Interviewer: A tryptophan stands out on a strand of this site, in a calcium-binding protein from Microvirga. The sequences come first.

Target: MPYNYILRDAFGGRIDSNTDVIYGKESNQTNGGKDVIKGLGGNDTIYANSGNDIIDAGTGDDLINSGFGDDIFYFGQNSGYDTIKDFGHSTGNRDKIVVDGIYNGYFKSLFTGEVVLKFDHNRDGSTDAWVLLSGVGESEWLSAGNVIVTNPSASEFVLAKAELAKWDQANASFFGV

Starting minibinder: MLKTKKDKEKGITYIYDDNNELLFKIQRLDEKNVVFKDKDNKVYLRYDGKTITYSKDFDDLVNKYGGNLKGIIDEQMN

What surrounds that tryptophan?

Designer: Target Trp130 shares the strands with Tyr81 and Phe107, while loops supply Asp61, Leu110 and Phe111. The binder engages them mainly through its second helix. Every structure and change in binding here comes from computation, not measurement.

Interviewer: Each design alters the baseline, the best binder so far. What does p.Met1Gln/p.Lys70Ala do?

Designer: It is predicted to impair binding. The terminal Met1 loses target Asp128. In the second helix, Lys70 lay against target Tyr81 and Phe111, whereas alanine only grazes Tyr81, probably being too short.

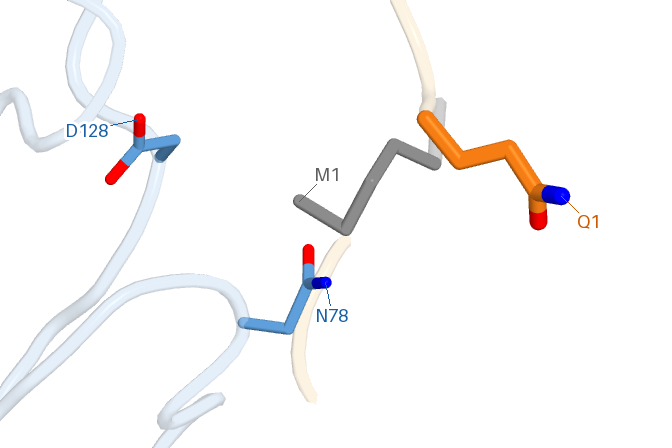
Position 1 in p.Met1Gln with target Asn78 and Asp128, showing the old side chain in gray, the new in orange and target residues in blue. Each close-up shows one of several predicted models, with close polar atoms joined by dashes; the text counts only contacts that most of the models share.

Interviewer: And p.Ile52Leu/p.Phe58Val?

Designer: It is predicted to be neutral, so the baseline stays. Strand residue 52 still meets target Leu110 and Phe111. Binder residues 45 and 58 lose Phe111, but Ile73 gains it, perhaps compensating.

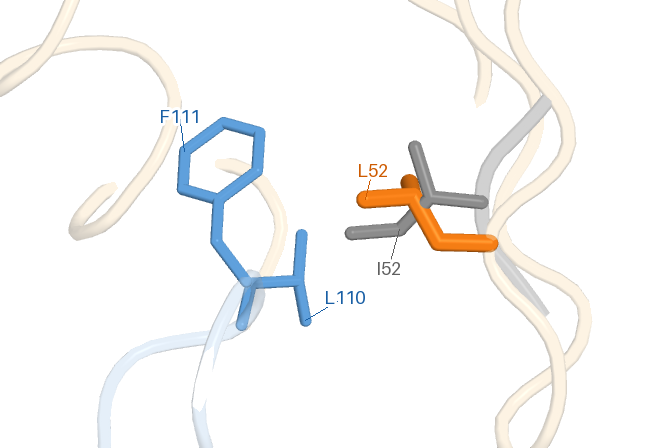
p.Ile52Leu beside target Leu110 and Phe111.

Interviewer: What about p.Phe58Leu/p.Asn68Phe/p.Glu75Asp/p.Asn78Met?

Designer: Predicted binding is weaker. Phe68 gains target Asp128 and Trp130, but Leu58 loses Phe111. The shorter Asp75 misses target Lys118 and Thr127, and Met78 gives up the hydrogen bond to the target's Lys108 backbone.

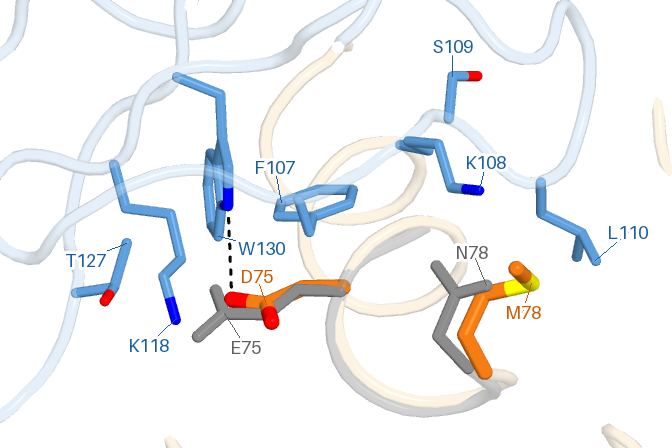
p.Glu75Asp/p.Asn78Met with target residues including Phe107, Lys108 and Trp130.

Interviewer: How does p.Lys70Leu/p.Gly71Ile fare?

Designer: It scores far below the baseline. Leu70 keeps target Phe111 but not Tyr81. Ile71 meets target Tyr81 and Trp130, replacing glycine's backbone hydrogen bond to Trp130. Binder Gly67 and Ile72 also lose their partners, suggesting that the helix shifts.

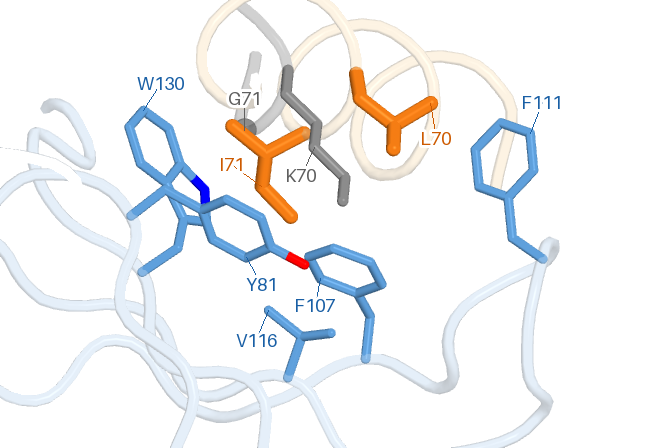
p.Lys70Leu/p.Gly71Ile with target Tyr81, Phe111 and Trp130.

Interviewer: And p.Ile72Phe/p.Asp74Tyr?

Designer: This is a far poorer predicted binder, with no reliable placement on the target. Ile72 rested against target Trp130, while Asp74 hydrogen-bonded to Tyr81, Ser109 and the Leu110 backbone. Tyrosine probably cannot replace that compact carboxylate, though either substitution could be responsible.

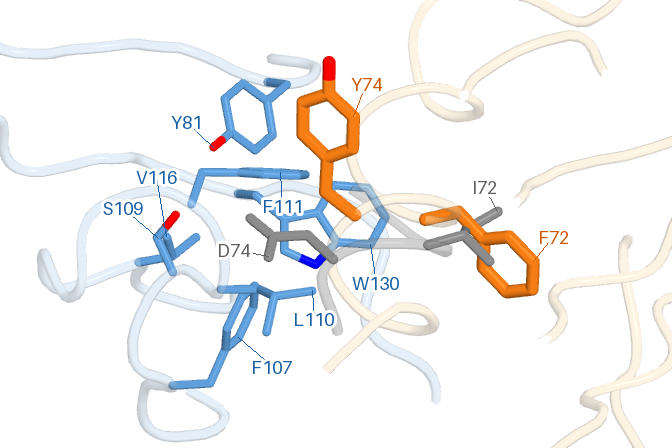
p.Ile72Phe/p.Asp74Tyr with target Tyr81, Ser109, Leu110 and Trp130.

Interviewer: What happens with p.Lys70Leu/p.Asn78Gln?

Designer: It is predicted to improve binding and becomes the baseline. Leu70 here touches both target Tyr81 and Phe111, a nonpolar match for their rings. The longer terminal Gln78 retains target Leu110 and the Lys108 backbone hydrogen bond, and adds Phe107. Neither substitution can take sole credit.

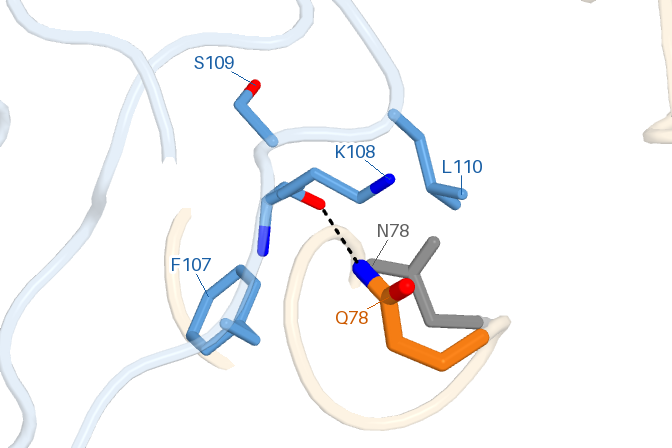
p.Asn78Gln with target Phe107, Lys108 and Leu110.

Interviewer: Then p.Ser55Thr/p.Asp59Lys/p.Gly67Gln/p.Asn68Ser?

Designer: Predicted binding is stronger, and all are carried forward. Residues 55 and 59 make no lasting target contact. In the second helix, Gln67 keeps the backbone hydrogen bond to target Asp61 and now leans against Asp61 and Tyr81. Ser68 settles against target Trp130, which asparagine only brushed. Binder Met77 gains Leu110 and Phe111, plausibly helping offset Asp74's lost bond to Tyr81.

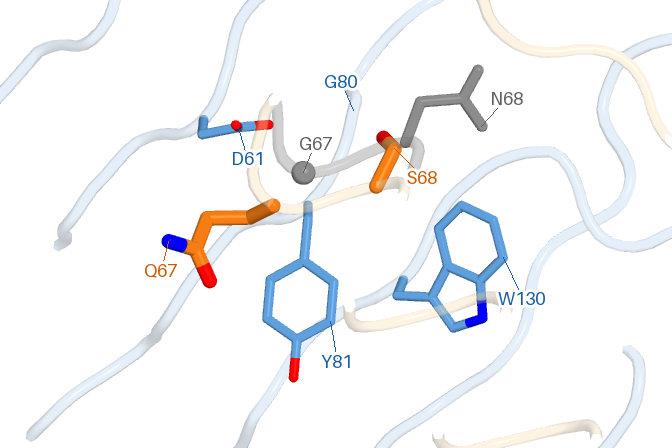
p.Gly67Gln/p.Asn68Ser with target Asp61, Tyr81 and Trp130.

Interviewer: What about p.Ser68Pro/p.Leu70Ala/p.Asp74Ser/p.Met77Phe?

Designer: It is predicted to be strongly deleterious, and its docking is uncertain. The original residues touched target Trp130 and the stretch from Phe107 to Phe111. Proline may disturb the helix, alanine offers less surface, and serine lacks aspartate's carboxylate.

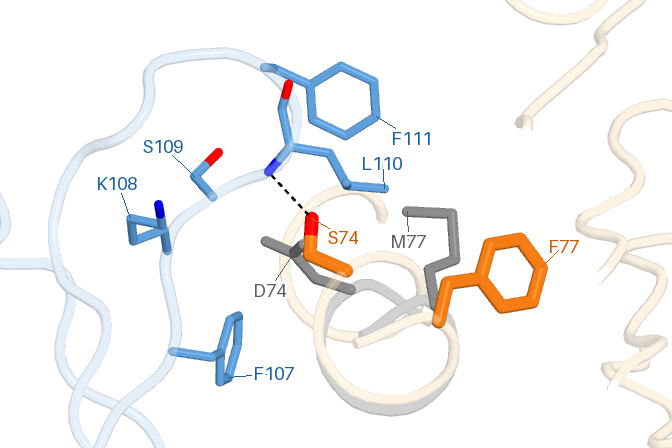
p.Asp74Ser/p.Met77Phe with target Phe107 through Phe111.

Interviewer: And in the binder's strands, p.Tyr47Phe/p.Ile52Val?

Designer: That scores below the baseline. Phe47 still touches target Leu110, and Val52 both Leu110 and Phe111. Binder Met77 loses that pair, however, so the cost may be indirect.

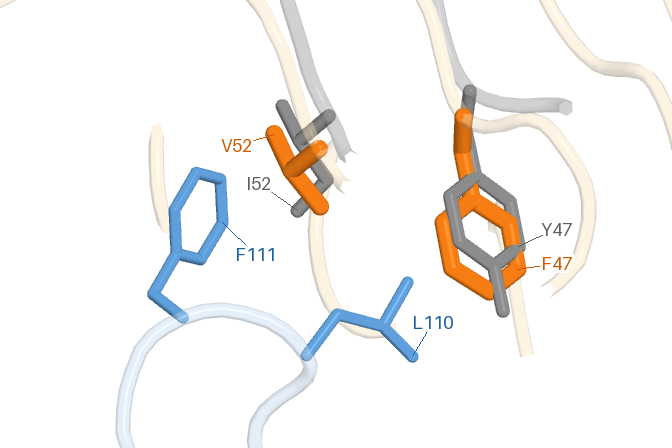
p.Tyr47Phe/p.Ile52Val beside target Leu110 and Phe111.

Interviewer: How about p.Met1Gln/p.Gly71Ile?

Designer: It is a better predicted binder and becomes the baseline. Residue 1 moves from grazing target Asn78 to touching Asp61. Ile71 lies against target Tyr81 and Trp130, which glycine hardly reached. Binder residues 68 and 72 gain Tyr81, while Gln67 trades Asp61 and Tyr81 for Leu132. Both substitutions appeared in poorer designs earlier, so their value seems to depend on context.

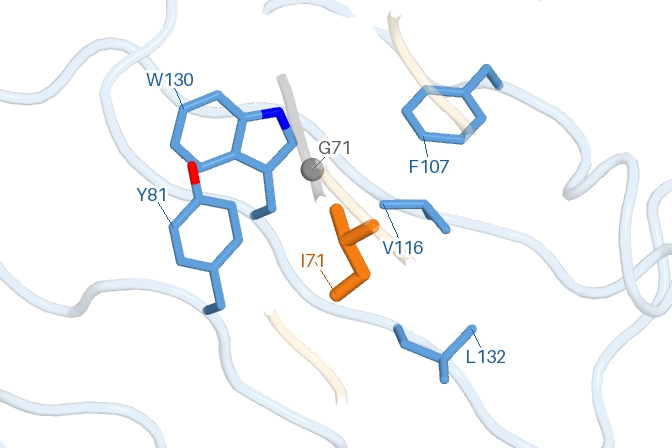
p.Gly71Ile with target Tyr81, Phe107 and Trp130.

Interviewer: What does p.Ile52Val/p.Glu75Arg do?

Designer: Predicted binding is much weaker. Val52 only skims target Leu110 and Phe111. Arg75 still touches target Phe107 and Trp130, but its hydrogen bond goes to Tyr81 instead of Trp130. Unlike glutamate, arginine is poorly suited to accepting a bond from the indole NH.

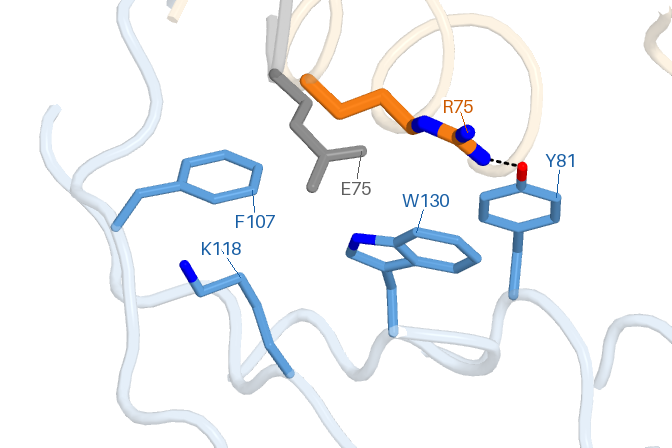
p.Glu75Arg with target Tyr81, Phe107, Lys118 and Trp130.

Interviewer: And p.Ile73Val/p.Asp74Thr/p.Glu75Ile/p.Gln78Asn?

Designer: It scores far below the baseline, yielding no dependable complex. Ile73 touched target Phe111 and Gln78 reached Phe107; both are shortened. Losing the carboxylates that bonded to target Ser109, the Leu110 backbone and Trp130 is another likely cost.

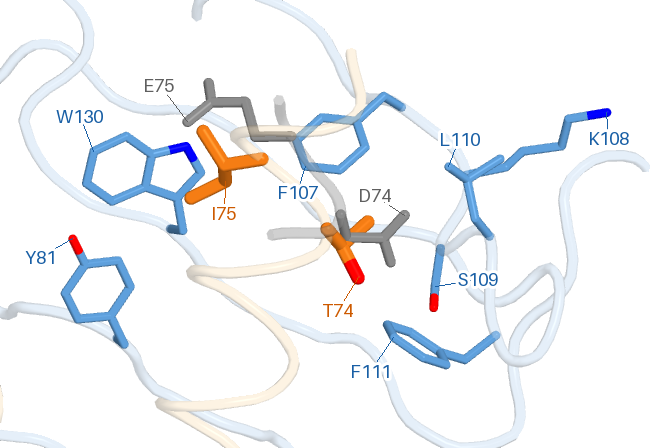
p.Asp74Thr/p.Glu75Ile with target Ser109, Leu110 and Trp130.

Interviewer: What about p.Thr4Trp/p.Gln67Ser/p.Ile71Trp/p.Gln78Trp?

Designer: It is predicted to impair binding severely, leaving the binder's position unresolved. Strand residue Thr4 only brushed target Tyr81, but the others held contacts with Leu132, Trp130 and the Lys108 backbone, among others. Tryptophan may crowd the space Ile71 filled, although that change is not isolated.

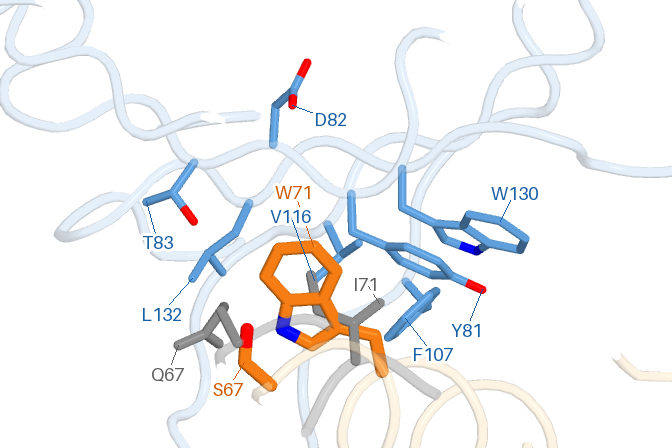
p.Gln67Ser/p.Ile71Trp with target Tyr81, Trp130 and Leu132.

Interviewer: And p.Gln67Gly/p.Gln76Asn/p.Met77Leu/p.Gln78His?

Designer: This is a much poorer predicted binder. Gly67 loses target Leu132 and may loosen the helix. Yet Leu77 and His78 keep their predecessors' contacts, and residue 76 has none either way, so the contacts hardly explain so large a drop.

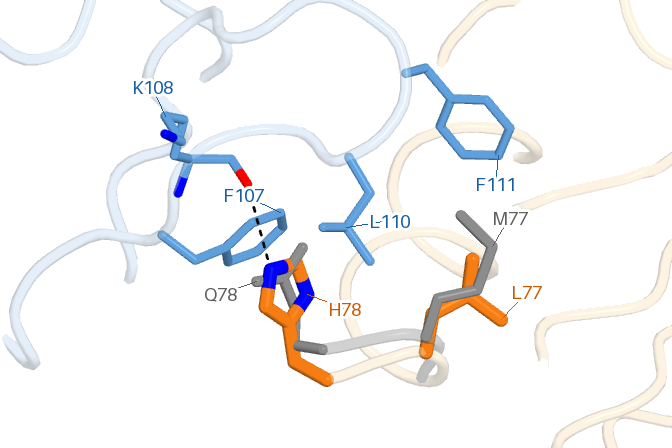
p.Met77Leu/p.Gln78His with target Phe107, Lys108, Leu110 and Phe111.

Interviewer: How does p.Ile72Tyr/p.Glu75Ile fare?

Designer: It is predicted to be highly deleterious. Tyr72 keeps target Tyr81 and adds a hydrogen bond to Asp61. Ile75 touches target Tyr81, Phe107 and Trp130 but cannot hydrogen-bond to the tryptophan. Binder Ile71 loses Trp130 and Gln78 its Lys108 bond, losses that apparently outweigh the gains.

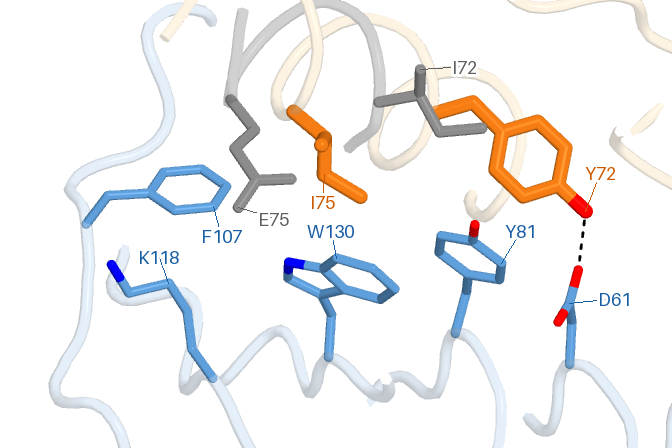
p.Ile72Tyr/p.Glu75Ile with target Asp61, Tyr81, Phe107 and Trp130.

Interviewer: And p.Ile73His/p.Met77Ile?

Designer: Predicted binding is far weaker, with no trustworthy arrangement of the chains. Ile73 and Met77 covered target Phe111, and Met77 also Leu110. Polar histidine and branched isoleucine may fit this greasy patch poorly.

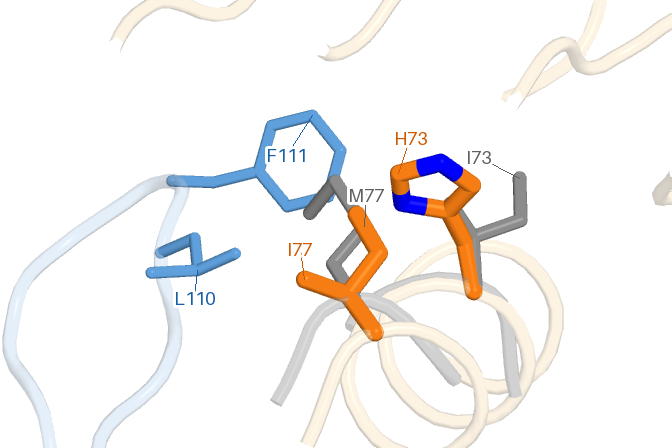
p.Ile73His/p.Met77Ile beside target Leu110 and Phe111.

Interviewer: Which design is best overall?

Designer: The one carrying p.Met1Gln/p.Ser55Thr/p.Asp59Lys/p.Gly67Gln/p.Asn68Ser/p.Lys70Leu/p.Gly71Ile/p.Asn78Gln. It scores far above the starting binder, with a confidently modelled interface.

Final sequence: QLKTKKDKEKGITYIYDDNNELLFKIQRLDEKNVVFKDKDNKVYLRYDGKTITYTKDFKDLVNKYGQSLLIIIDEQMQ

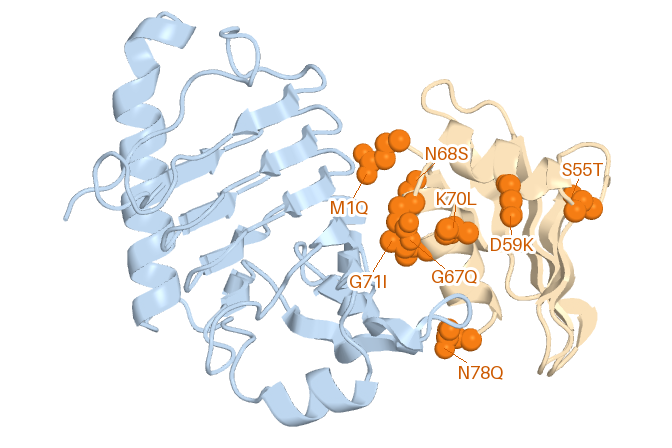
The whole final complex, with the target pale blue, the binder pale orange and side chains that differ from the start as orange spheres.

Interviewer: What does this target want from a binder?

Designer: The predictions favor nonpolar cover for target Leu110 and Phe111, supplied by binder Leu45, Tyr47, Ile52, Leu70, Ile73 and Met77. In the final context, they favor aliphatic Ile71 against target Tyr81 and Trp130, with Ile72 and small Ser68 beside Tyr81, and Gln67 reaching Leu132.

They also favor well-placed polar side chains: binder Asp74 bonding to target Ser109 and the Leu110 backbone, Glu75 to Trp130, and Gln78 to the Lys108 backbone. Every design replacing Asp74 or Glu75 scores lower. Avoid those changes, shortening Ile52 to valine, and large aromatics at 71 or 72, remembering that each is judged only alongside other substitutions.